# Shaping a minibinder for a fungal IgE-binding protein

A histidine, whose ring can both stack and form hydrogen bonds, marks this site on an IgE-binding protein from Xylariomycetidae. A helical minibinder of 93 residues is modelled against it. All structures and binding effects here are computed, not measured.

Target: MTDLIFLLFVSLVSATTYRLTVFAPGTVVDGADIDAAGSGFYLGLSEPATYCPVGDACPAPRGTLVYQGMSAMAVEVPGGQDIYIAPHGQVQFTQAHSAYMPPGSLTGGWFNKTVVSECGPRTHVLDFLATNGTDLGGVYLCPNVEDYMKGTGASYRLYTNTPQFNETNCVQAVGLVEHEIDAAFGAWQYT

Starting binder: DLEELFEDFLKKLKEGKISYEDLEEFFEEIFNDYNFSPKVKDVIKQLFFILFEAWWFFFKGGKSDPERQEARLKRLKEIFEKLMKKLEEALNQ

Each round makes two changes to the reference, the best design so far. Changed residues belong to the binder, and those they touch belong to the target.

## Round 1: Gly16 and Glu53

What follows from Gly16 to Tyr and Glu53 to Arg? The loop glycine grazes His97 and Ser98. Glu53, in helix 3, lies against Pro78 and Trp188 and hydrogen-bonds to His97.

Result: Predicted affinity decreases sharply, and no reliable pose emerges. Reversing the charge beside His97 may be responsible, as may crowding the loop.

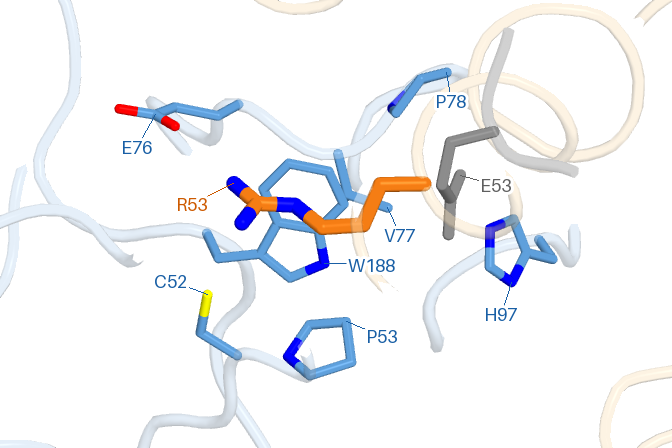
Glu53 to Arg, overlaid on the earlier pose near target Pro78, His97 and Trp188, with the old side chain gray, the new orange and target residues blue. These views use one predicted model apiece and draw its polar contacts as dashes; the text goes by what most predictions agree on, which may be fewer bonds.

## Round 2: Gln46 and Arg68

How do Gln46 to Phe and Arg68 to Lys fare? Gln46, in helix 3, touches Val54. Arg68, in helix 4, rests on Tyr67 and hydrogen-bonds to Ser71.

Result: The variant is predicted to bind far worse and cannot be placed with confidence. Lysine keeps the charge but lacks arginine's flat, bond-rich tip, while phenylalanine may fit poorly beside Val54.

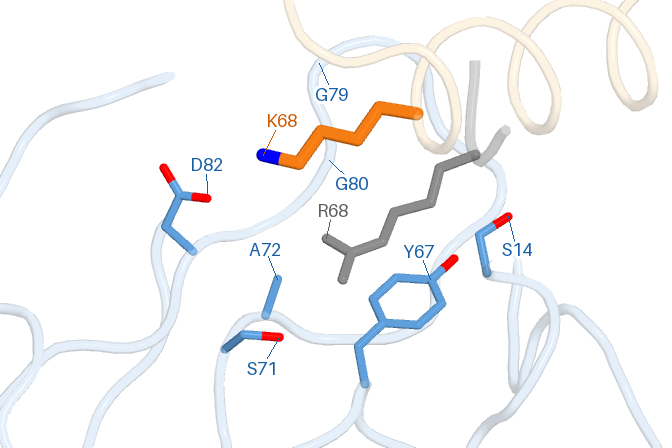
Arg68 to Lys, overlaid on the earlier pose near target Tyr67 and Ser71.

## Round 3: Ile50 and Glu67

What about Ile50 to Lys with Glu67 to Pro? Ile50, in helix 3, meets Val54, and Glu67, in helix 4, meets Val13 and Ser14.

Result: Computed binding goes down steeply, leaving the pose uncertain. Lysine brings charge to a nonpolar contact, and proline may disturb the helix.

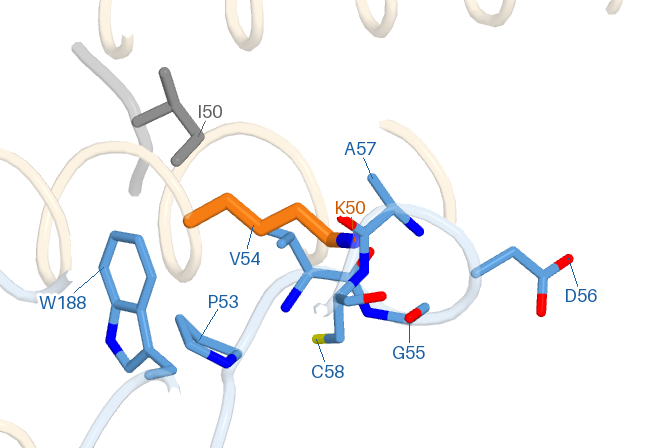
Ile50 to Lys, overlaid on the earlier pose near target Val54 and Trp188.

## Round 4: Ile50 and Leu83

What do Ile50 to Gly and Leu83 to Gln do? Both original residues touch Val54, and Leu83, in helix 4, also reaches Ala57.

Result: A much weaker binder is expected, with no dependable pose. Together the changes probably strip nonpolar cover from target Val54.

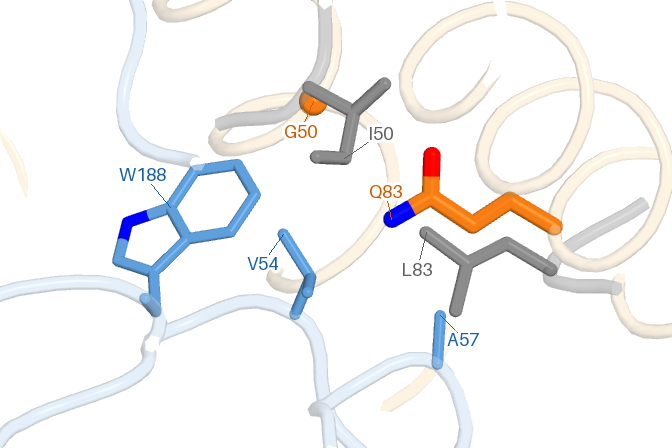
Leu83 to Gln and Ile50 to Gly, with target Val54, Ala57 and Trp188.

## Round 5: Gln46 and Leu83

How does the same patch respond to Gln46 to Tyr and Leu83 to Val? Both original side chains contact Val54, with Leu83 also on Ala57.

Result: Predicted affinity decreases greatly. Tyr46 still touches Val54, but Val83 only brushes Ala57. The binder shifts, its Ile50 leaving Val54, its Glu67 leaving Val13 and its Arg68 losing the bond to Ser71. Altered side-chain sizes here seem to unsettle distant contacts.

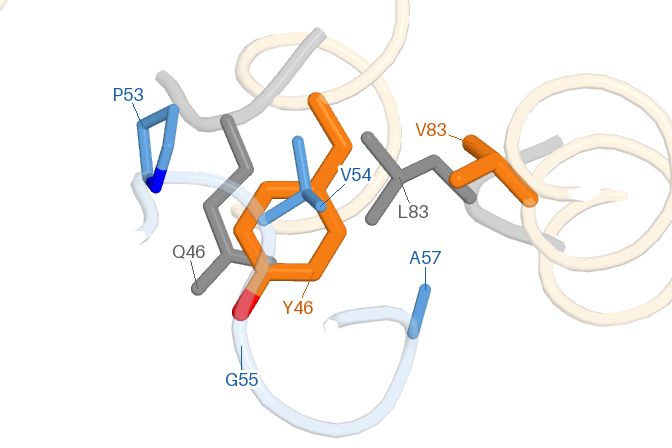
Gln46 to Tyr and Leu83 to Val, with target Val54 and Ala57.

## Round 6: Phe52 and Glu53

What happens with Phe52 to Met and Glu53 to Gln? These helix 3 neighbours both contact His97, with Glu53 supplying a hydrogen bond.

Result: The pair is predicted to be very harmful, and no clear pose forms. Target His97 may favor an aromatic neighbour, an acidic partner or both.

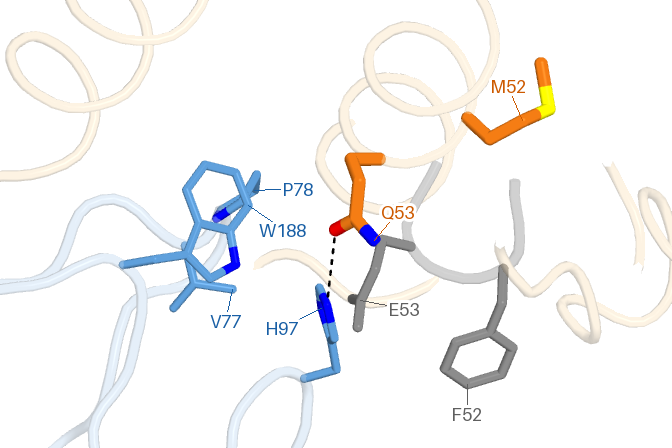
Glu53 to Gln and Phe52 to Met, with target Pro78, His97 and Trp188.

## Round 7: Trp56 and Lys86

What is the effect of Trp56 to Asn and Lys86 to Asn? Trp56, in helix 3, covers Pro78 and His97. Lys86, in helix 4, hardly reaches target Asp56.

Result: Computed binding stays about level, and the reference stands. Asn56 keeps only His97, and binder Glu67 loses Val13. New hydrogen bonds, from Asn86 to Asp56 and from binder Tyr20 to Gln189, may compensate.

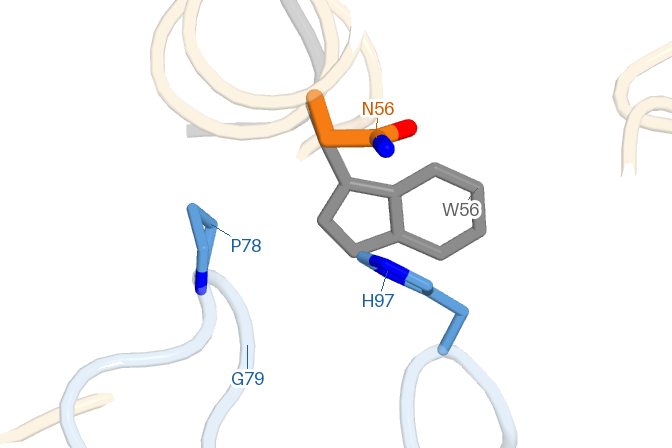
Trp56 to Asn, with target Pro78, Gly79 and His97.

## Round 8: Ala71 and Arg75

Where do Ala71 to Val and Arg75 to Glu lead? Both helix 4 residues sit against Phe185, and Arg75 forms a salt bridge with Glu76.

Result: The design is predicted to bind much worse, without a trustworthy pose. The new glutamate likely repels target Glu76, and valine may crowd Phe185.

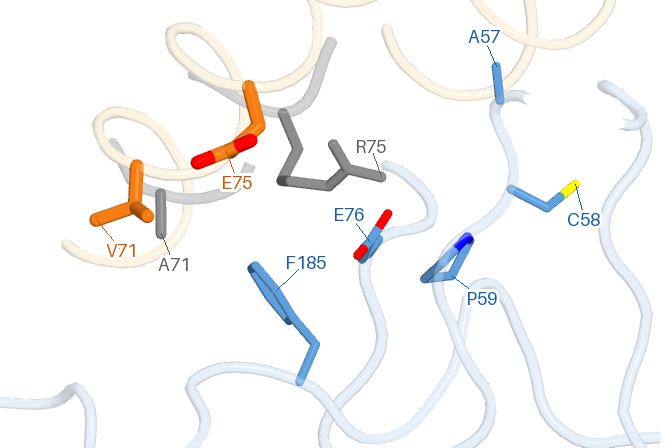
Arg75 to Glu and Ala71 to Val, overlaid on the earlier pose near target Glu76 and Phe185.

## Round 9: Gln46 and Trp56

How about Gln46 to Leu and Trp56 to Thr? Gln46 borders Val54, while Trp56 spans Pro78 and His97.

Result: Computed binding goes far down, and the placement is unresolved. Since round 7 tolerates losing tryptophan, suspicion falls on Leu46 or on threonine's poor fit in helices.

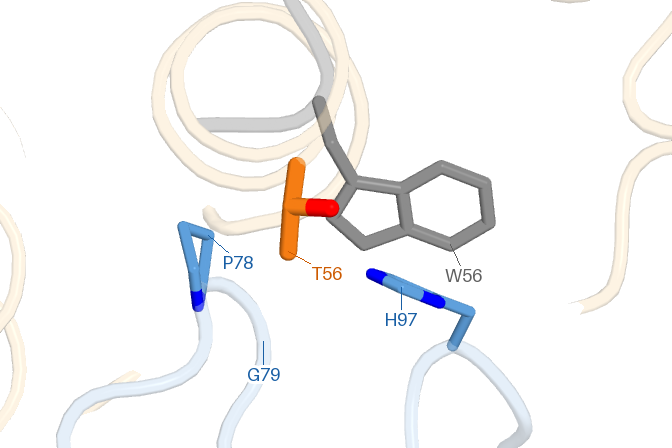
Trp56 to Thr, overlaid on the earlier pose near target Pro78 and His97.

## Round 10: Phe49 and Glu70

What comes of Phe49 to Ile and Glu70 to Ala? Phe49, in helix 3, leans on Pro53. Glu70, in helix 4, has no lasting target contact.

Result: Predicted affinity increases, and this becomes the reference. Ile49 still meets Pro53, and Ala70 stays clear of the target, so these contacts do not explain the gain.

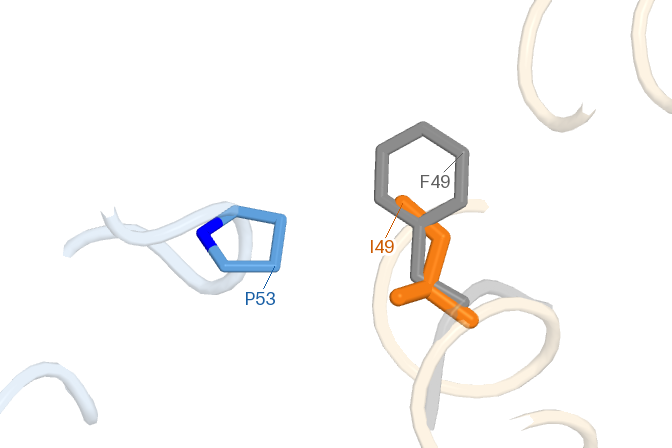
Phe49 to Ile, with target Pro53.

## Round 11: Ile18 and Arg72

What do Ile18 to Tyr and Arg72 to Leu bring? Ile18, in a loop, skims His97. Arg72, in helix 4, touches Glu76 and Phe185 and hydrogen-bonds to Val75's backbone.

Result: This is expected to be a far weaker binder. Tyr18 makes no stable contact, and binder Lys82 now touches Asp56. Leu72 meets Glu76 and Pro78 but gives up Phe185 and the backbone bond, a plausible cost.

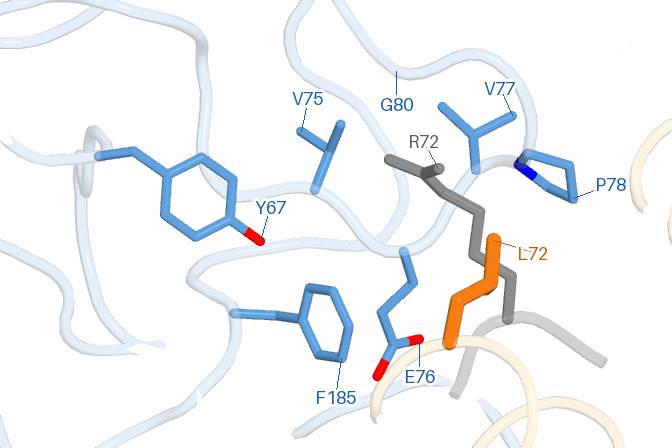
Arg72 to Leu, with target Val75, Glu76, Pro78 and Phe185.

## Round 12: Gly61 and Lys86

How do Gly61 to Tyr and Lys86 to Arg turn out? Gly61, in a loop, lightly touches Gly79. In the current reference, Lys86 forms a salt bridge with target Asp56.

Result: The changes are predicted to be very harmful. Arg86 keeps the bridge and Tyr61 finds no regular partner, so contacts explain little. The loop may need glycine's flexibility.

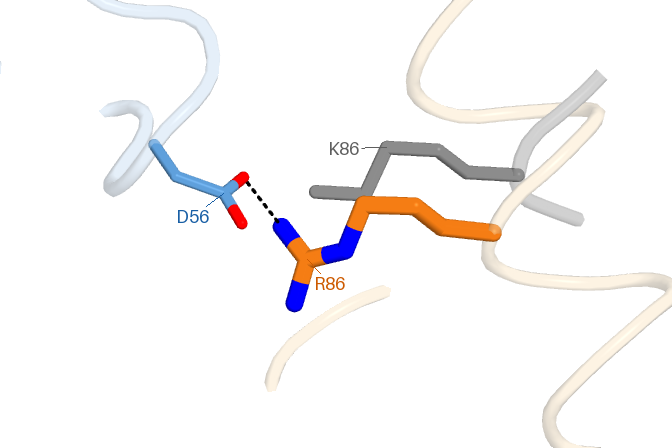
Lys86 to Arg, with target Asp56.

## Round 13: Leu76 and Lys86

What follows Leu76 to Asp and Lys86 to Gln? Leu76, in helix 4, nestles against Pro78, and Lys86 pairs with Asp56.

Result: Predicted affinity decreases heavily, with no credible pose. Aspartate probably suits the nonpolar proline poorly, and glutamine cannot form a salt bridge.

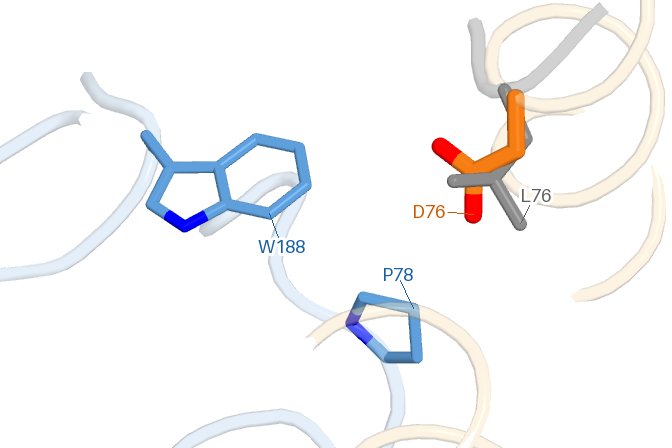
Leu76 to Asp, overlaid on the earlier pose near target Pro78 and Trp188.

## Round 14: Phe26 and Trp56

What happens after Phe26 to Leu and Trp56 to Tyr? Phe26, in helix 2, has no consistent target contact, while Trp56 lies over Pro78 and His97.

Result: The variant is predicted to bind better and becomes the reference. Tyr56 keeps both contacts, adds Gly79 and hydrogen-bonds to His97's backbone. Binder Gly16 gains a backbone bond to Ser98. Tyrosine's ring and hydroxyl plausibly help, though Leu26, still off the interface, may contribute.

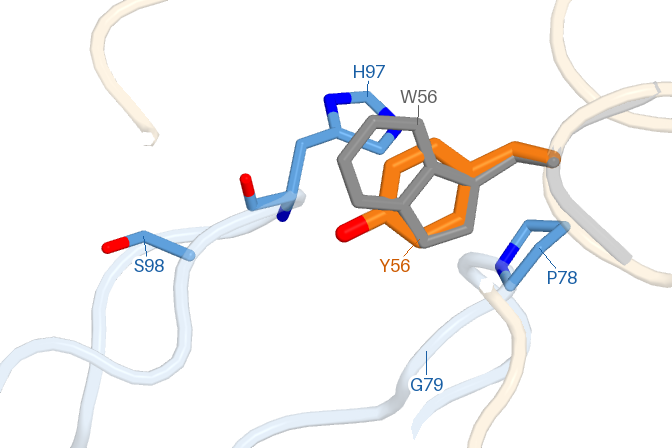
Trp56 to Tyr, with target Pro78, Gly79, His97 and Ser98.

## Round 15: Phe31 and Arg72

What do Phe31 to Ala and Arg72 to Gln do? Phe31, in helix 2, makes no persistent target contact. Arg72 engages Val75's backbone, Glu76 and Phe185.

Result: Computed binding goes down. Gln72 keeps Phe185 and bonds to Val77's backbone instead, but loses Glu76. Binder Leu76 gains Trp188, while binder Gly16 loses Ser98 and Tyr20 leaves Tyr51 and Pro53. Arginine's charge may be missed, or Ala31, still off the interface, may loosen the fold.

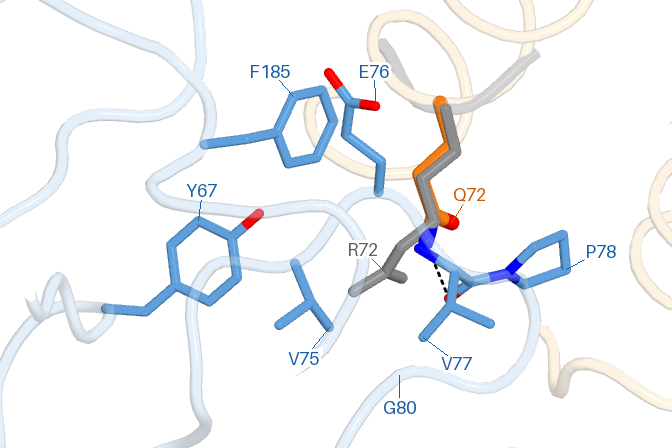
Arg72 to Gln, with target Val75, Glu76, Val77 and Phe185.

## What does this target want?

The best design comes from round 14, carrying Phe26 to Leu, Phe49 to Ile, Trp56 to Tyr and Glu70 to Ala. Its interface is predicted with confidence.

Final binder: DLEELFEDFLKKLKEGKISYEDLEELFEEIFNDYNFSPKVKDVIKQLFIILFEAWYFFFKGGKSDPERQAARLKRLKEIFEKLMKKLEEALNQ

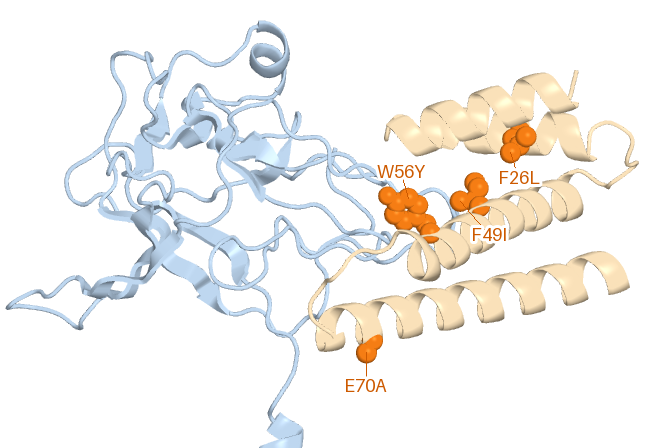
The final complex, with the target pale blue, the binder pale orange and side chains that differ from the start as orange spheres.

Because changes come in pairs, individual preferences remain inferences. Around target His97 and Pro78, the predictions favor aromatic binder residues (Tyr20, Phe52, Tyr56 and Phe57), acidic Glu53 and nonpolar Leu76. Along target Pro53, Val54, Ala57 and Trp188, they favor aliphatic Ile49, Ile50, Ile79 and Leu83, with Gln46 retained.

They also favor positive binder side chains: Arg68 by Tyr67 and Ser71, Arg72 and Arg75 by Glu76 and Phe185, and Lys86 by Asp56. They disfavor designs that reverse the binder's charges at 53 or 75, put charge on its nonpolar contacts, or replace its loop glycines at 16 or 61 with bulky rings.